The target is cytochrome P450.

Target sequence: MAEKDILGTASDDPVAAKWQVVRDMDANLIDKALVEAAYANPALRALFPLVSHGSLQFSRCTRFPWSQDLPSIFPYDGERHFRVRRLHEPRGSGREQIGGPVTADEAVELVASHLPAGCGPALDGTPDDLESLS

Starting nanobody binder, numbered sequentially along the chain: QVQLQESGGGLVQAGGSLRLSCAASGSISSIYAFGWYRQAPGKEREQVAGIIFAVDPEYADSVKGRFTISRDNDTVYLQMNSLKPEDTAVYYCAAYAPLRGRPIGYKRYWGQGTQVTVSS

This is the structural model for those sequences.
Amino acid sequence: MAEKDILGTASDDPVAAKWQVVRDMDANLIDKALVEAAYANPALRALFPLVSHGSLQFSRCTRFPWSQDLPSIFPYDGERHFRVRRLHEPRGSGREQIGGPVTADEAVELVASHLPAGCGPALDGTPDDLESLS
Amino acid sequence: QVQLQESGGGLVQAGGSLRLSCAASGSISSIYAFGWYRQAPGKEREQVAGIIFAVDPEYADSVKGRFTISRDNDTVYLQMNSLKPEDTAVYYCAAYAPLRGRPIGYKRYWGQGTQVTVSS
Repeated sequence: MAEKDILGTASDDPVAAKWQVVRDMDANLIDKALVEAAYANPALRALFPLVSHGSLQFSRCTRFPWSQDLPSIFPYDGERHFRVRRLHEPRGSGREQIGGPVTADEAVELVASHLPAGCGPALDGTPDDLESLS
Repeated sequence: QVQLQESGGGLVQAGGSLRLSCAASGSISSIYAFGWYRQAPGKEREQVAGIIFAVDPEYADSVKGRFTISRDNDTVYLQMNSLKPEDTAVYYCAAYAPLRGRPIGYKRYWGQGTQVTVSS
């Protein structure tokens, strides 16, 4: 273990590496207070973060095409408010919207409280690897 | 069913550029992600780039900064700049749909492939 870590030099923790990338993103790509609030939450910090069009999303695995079944946080027009949604659920289904408009801290809590049982830490692998554990 | 049609491959000198296109048709309303893969002779097929609806694109380390995946409606593109001989391969488009009845997992569809050859 220790010998491999010394010789390997590259990051062996892709979740931690991805969080560092997301935390270092320019503020015009993602709300920085949102990112720090999510990072401060142990359950969310254990998941693989994805950023798209200002949204903060989470995957149970580290490799493309990622899992799609966790709540995501979307910016809401105006003053640092957010909506929390399940993108994999059809619009209008009654299951797609979870909450909002809410603050960053509230959005983080909505995601954390709506994680499936046994969710996390993210598996270093693809969704196929998650399916094989089921 | 989903059909994928690649185009834009060809022969190019090292340092040159190509733009690959992949048009998706059929039952495409459920597709949530596209990827580009490549396979050189005697090698395993490898992911080059991926794009998912609502998230940033992801790239293999060997192509970061040189290749760009983008999507416009039902067409996905791979812009390849600063090409090297080691980029020579058949390039495949892939599309991903949810596996029916399960929230985790996917069904993957492949295109026919388009040859890219980069000469010295």

All structures and effects of edits described here are computed predictions, not measurements.

Problem: The starting binder has no reliable pose, so the contacts of its CDR2 residues Ile52 and Asp56 are unknown. Is I52L/D56N worth making?

Solution: Probably, yes. Binding is predicted to improve, and this candidate becomes the parent sequence. Leu52 rests against target Leu50 and Trp66, while Asn56 hydrogen-bonds to the backbone of target Val51. Either edit, or both, may help anchor the loop.

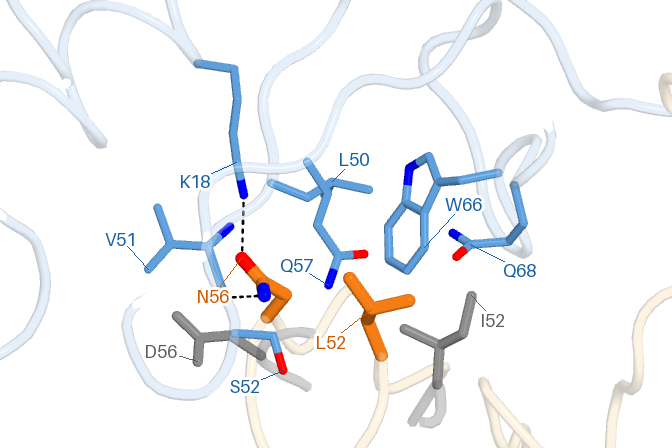
I52L/D56N, with old side chains gray, new ones orange, and target residues, including Leu50, Val51 and Trp66, blue. Each close-up shows one of several predicted models, with close polar atoms joined by dashes; the text counts only contacts that most of the models share.

Problem: In CDR3, Pro98 lies against target His88. Is P98L likely to strengthen binding?

Solution: No, it is predicted to be neutral, so the parent sequence stays. Leu98 meets target Gln68 instead, and binder Tyr32 gains a hydrogen bond to the backbone of target Trp66, apparently an even trade.

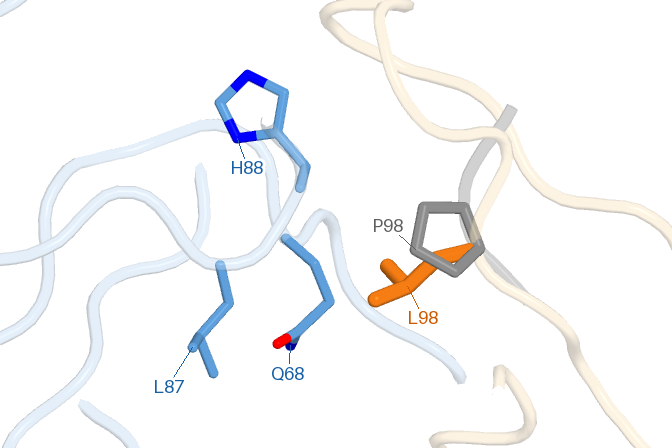
P98L with target Gln68, Leu87 and His88.

Problem: CDR3's Tyr106 contacts target Pro65, Pro127 and Asp128, hydrogen-bonding to the last. Is Y106W a help, a hindrance or neither?

Solution: A predicted hindrance, so it is dropped. No reliable pose remains, perhaps because the larger ring fits poorly and lacks tyrosine's hydroxyl.

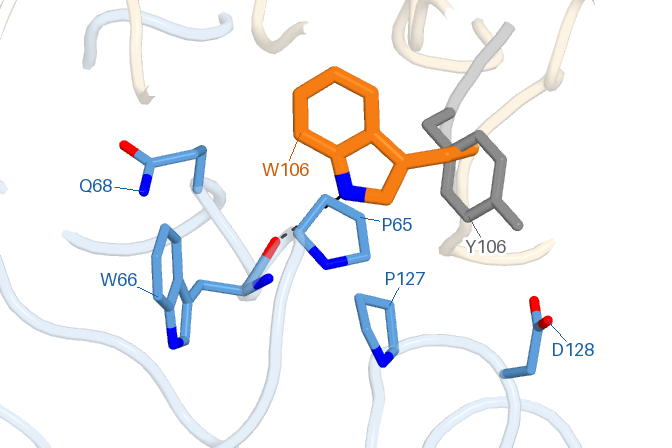
Y106W with target Pro65, Pro127 and Asp128.

Problem: In CDR1, Tyr32 contacts target Pro65 and Gln68, and Ala33 meets target Phe64, which CDR2's Gly50 grazes. Is Y32L/A33Y/G50D worth making?

Solution: Probably not. Predicted binding falls sharply, and the candidate, lacking a credible pose, is discarded. Added bulk or charge beside target Phe64 could be responsible, but no edit can be singled out.

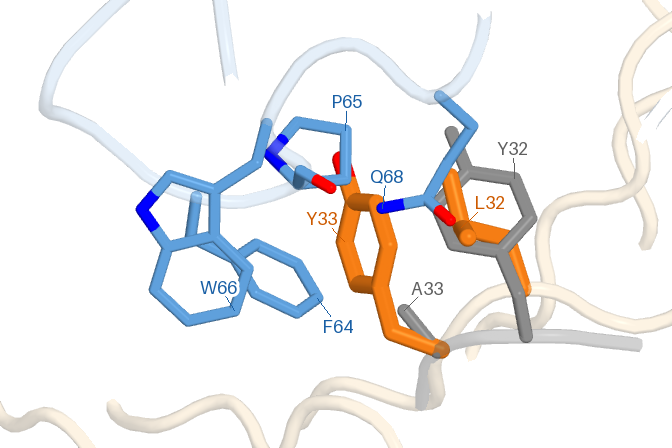
Y32L/A33Y laid onto the parent sequence's pose, with target Phe64, Pro65 and Gln68.

Problem: CDR2's Phe53 only brushes target Ser52, Gln57 and Gln68. Is F53N likely to strengthen binding?

Solution: Yes, a gain is predicted, and the edit is kept. Asn53 hydrogen-bonds to target Ser52 and, through its own backbone, to target His53. A smaller, uncharged residue seems to suit this polar patch better than an aromatic ring.

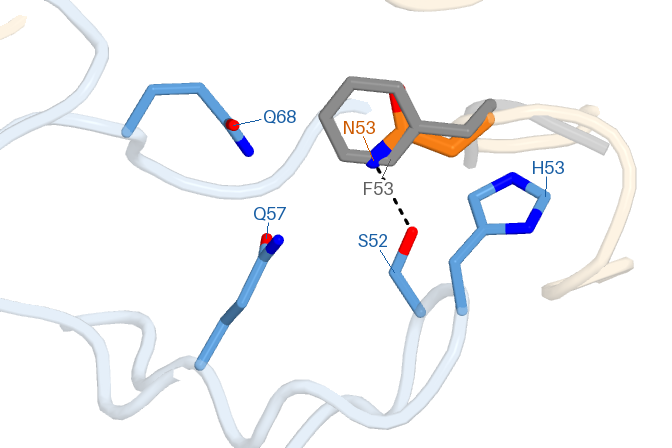
F53N with target Ser52, His53, Gln57 and Gln68.

Problem: CDR1's Phe34 scarcely reaches target Phe64. Does F34V help, hinder or do neither?

Solution: Neither, by prediction, and it is not kept. Val34 is just as marginal a contact. Binder Arg102 loses its salt bridge to target Glu131, suggesting that this pairing is dispensable.

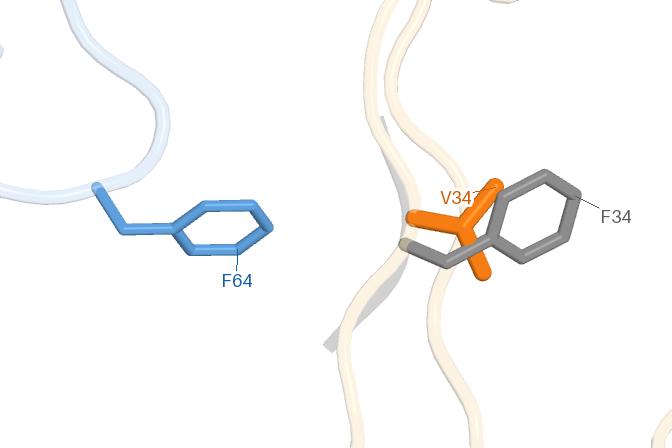
F34V with target Phe64.

Problem: CDR2's Glu58 lies against target Phe64 and Trp66 and hydrogen-bonds to the Phe64 backbone. Is E58G worthwhile?

Solution: Probably not. Binding is predicted to fall steeply, so Glu58 stays. The candidate has no dependable pose, plausibly because glycine removes both the packing and the hydrogen-bonding group.

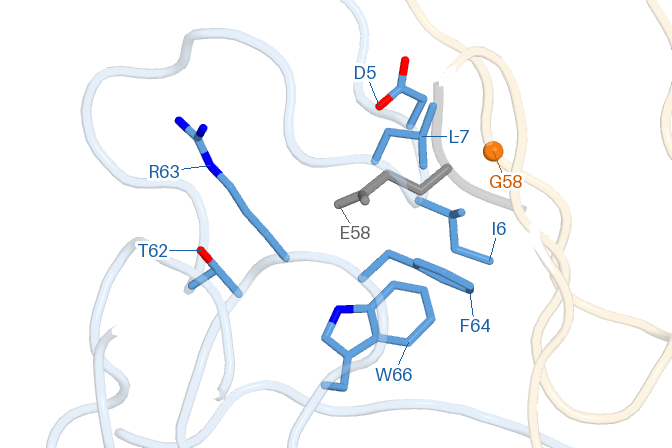
E58G with target Arg63, Phe64 and Trp66.

Problem: CDR3's Ile104 touches target Arg60, Pro127, Leu130 and Glu131. Is I104Y likely to strengthen binding?

Solution: No, little change is expected, and Ile104 stays. Tyr104 hydrogen-bonds to target Arg60 and exchanges the Pro127 contact for target Asp69. The new bond may merely replace bonds to water.

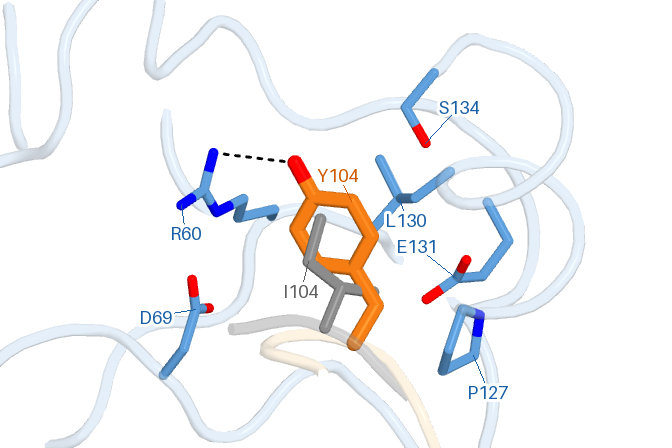
I104Y with target Arg60, Asp69, Leu130 and Glu131.

Problem: Binder Asn53 bonds to target Ser52 and His53, Glu58 engages target Phe64 and Trp66, and Pro98 now just grazes target His88. What is the verdict on N53G/E58D/P98L?

Solution: A large predicted help, and all three edits enter the parent sequence. Asp58 keeps glutamate's contacts and adds a salt bridge to target Arg63. Leu98 nestles against target Gln68, Leu87 and His88, while Gly53 only skims target Ser52. Elsewhere, binder Tyr37 reaches target Phe64, and binder Val55 trades target Ser52 for Met25. Since P98L alone is neutral earlier, the gain may come from the CDR2 edits or the combination.

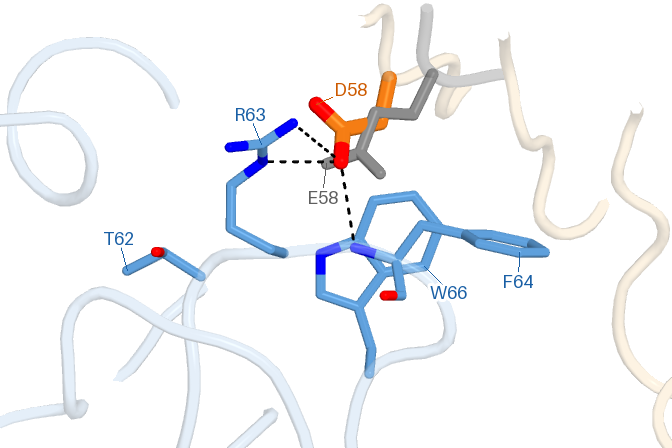
E58D with target Arg63, Phe64 and Trp66.

Problem: Binder Gly53 makes only faint contact with target Ser52. Is G53M worth making?

Solution: Probably not. A large loss of binding is predicted, so glycine stays. Met53 presses on target His53, and binder Val55 loses target Met25, suggesting that the long side chain displaces the loop.

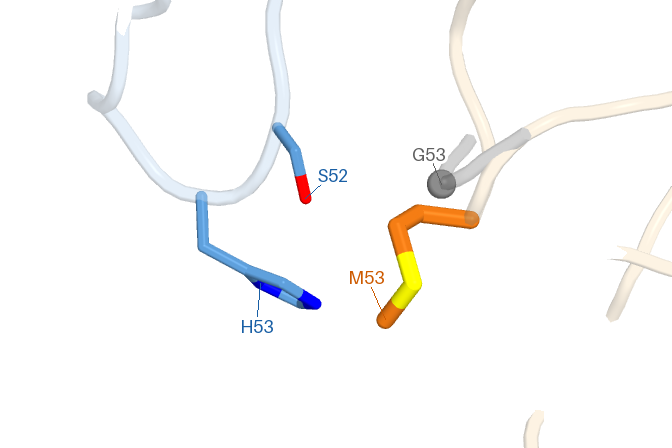
G53M with target Ser52 and His53.

Problem: Binder Asp58 engages target Arg63, Phe64 and Trp66, while Ile104 touches target Leu130 and Glu131. Is D58E/I104G likely to strengthen binding?

Solution: No, it is predicted to weaken binding and is dropped. Glu58 retains the salt bridge and hydrogen bond but no longer packs against target Arg63. Gly104 gives up side-chain packing, and its backbone bonds to target Asp69. Binder Arg102 regains its bridge to target Glu131, but binder Arg100 loses hydrogen bonds to the target backbone at Leu87 and Glu89. Either edit could cause the decline.

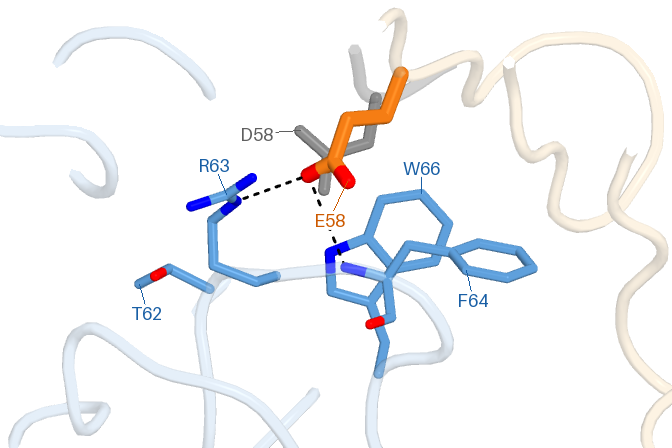
D58E with target Arg63, Phe64 and Trp66.

Problem: Binder Gly50 grazes target Phe64. In CDR3, Tyr96 rests on target Phe64 and Pro65, and Arg100 holds the target's Leu87 to Glu89 stretch, close to the like-charged Arg91. Is G50A/Y96K/R100E a help, a hindrance or neither?

Solution: A severe predicted hindrance, so it is discarded. No reliable pose survives. Lost aromatic packing and backbone bonds may outweigh any relief of charge repulsion, though the edits' effects cannot be separated.

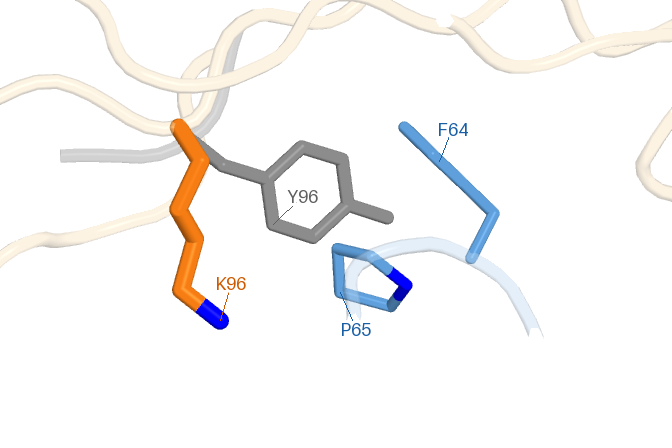
Y96K laid onto the parent sequence's pose, with target Phe64 and Pro65.

Problem: CDR3's Arg102 lightly brushes target His88. Is R102Q worth making?

Solution: Probably, yes. A gain in binding is predicted, and the edit joins the parent sequence. Gln102 also just brushes His88, so its own contacts do not explain the result. The benefit may be indirect, as binder Leu52 regains target Leu50 and binder Arg100 reaches target Pro90.

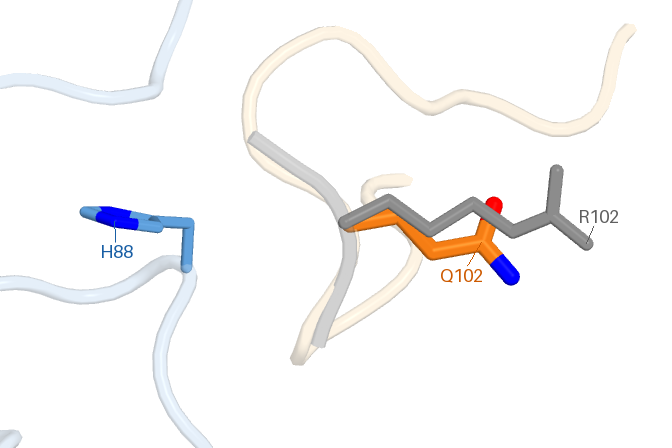
R102Q with target His88.

Problem: Binder Tyr32 sits against target Pro65 and Gln68. Is Y32Q likely to strengthen binding?

Solution: No, weaker binding is expected, and tyrosine stays. Gln32 loses Pro65 and hardly reaches Gln68. The ring probably supplies a broad packing surface that contacts gained elsewhere fail to replace.

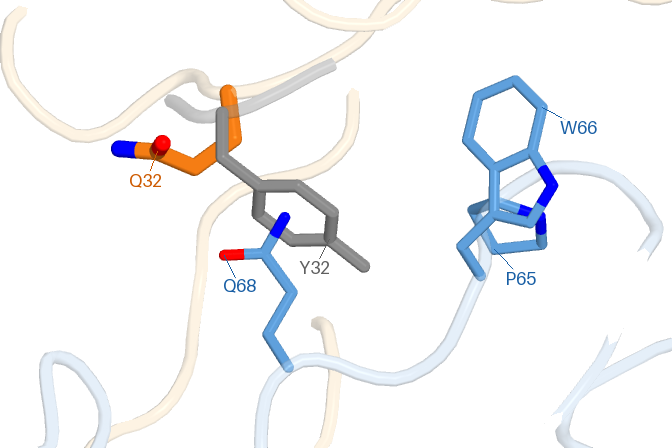
Y32Q with target Pro65, Trp66 and Gln68.

Problem: Binder Leu98 fits against target Gln68, Leu87 and His88. Does L98E help, hinder or do neither?

Solution: It is predicted to hinder greatly and is dropped. Glu98 merely grazes Leu87, and binder Arg100 loses its packing along target His88 to Pro90. A carboxylate probably suits this partly nonpolar site poorly.

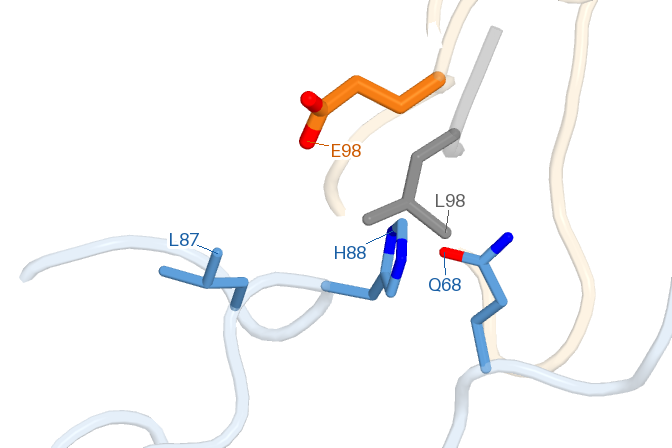
L98E with target Gln68, Leu87 and His88.

Problem: Binder Gly53 still only skims target Ser52. Is G53D worthwhile?

Solution: Probably not. Predicted binding drops sharply, and the parent sequence stands. Asp53 contacts target Ser52 and His53 and hydrogen-bonds to the latter's backbone and side chain, so the contacts do not explain the loss. Burying a charge or restricting the loop may cost more than those bonds return.

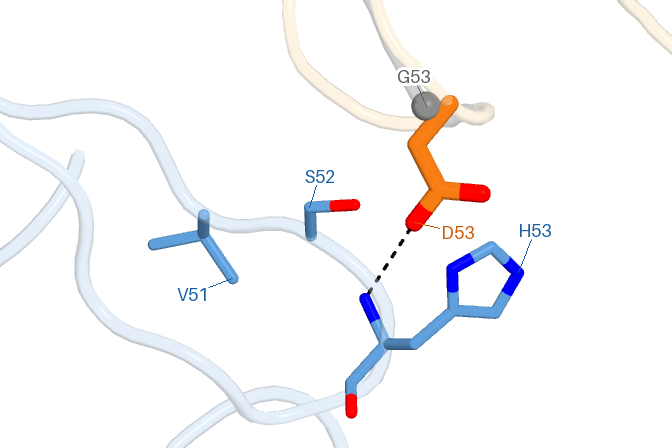
G53D with target Val51, Ser52 and His53.

The best design carries I52L/F53G/D56N/E58D/P98L/R102Q. It has a confidently modelled interface and is predicted to bind far better than the start.

Final sequence: QVQLQESGGGLVQAGGSLRLSCAASGSISSIYAFGWYRQAPGKEREQVAGILGAVNPDYADSVKGRFTISRDNDTVYLQMNSLKPEDTAVYYCAAYALLRGQPIGYKRYWGQGTQVTVSS

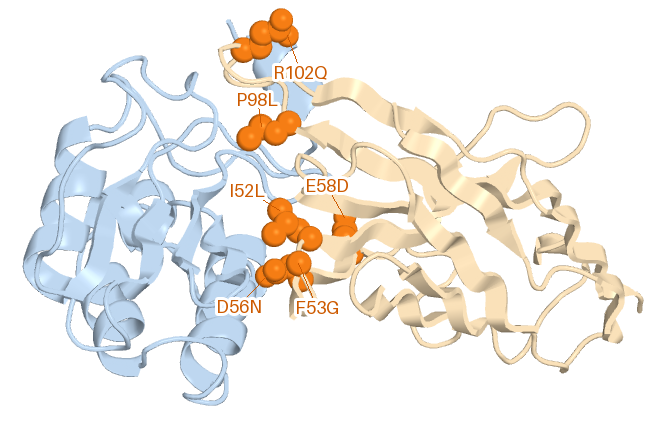
The final complex, with the target pale blue, the binder pale orange, and side chains that differ from the start as orange spheres.

The predictions favor a binder that surrounds the target's Arg63 to Trp66 loop, using aromatic rings at binder positions 32, 37, 96 and 106 and leucine at 52. Tyrosine is preferred over glutamine at 32 and over tryptophan at 106. Position 58 calls for an acidic side chain, aspartate in the best design, to reach target Arg63 and the Phe64 backbone. Nearby, binder Val55 supplies nonpolar packing, and Asn56 hydrogen-bonds to target Lys18 and Val51. Along the target's Leu87 to Arg91 loop, the models favor a nonpolar residue at binder position 98, arginine at 100, which also pairs with target Glu96, and neutral glutamine at 102.

The predictions argue against bulk or negative charge at binder position 53, glycine at 58 and glutamate at 98. Less certainly, since the evidence comes from combined edits, they also discourage added bulk or charge beside target Phe64.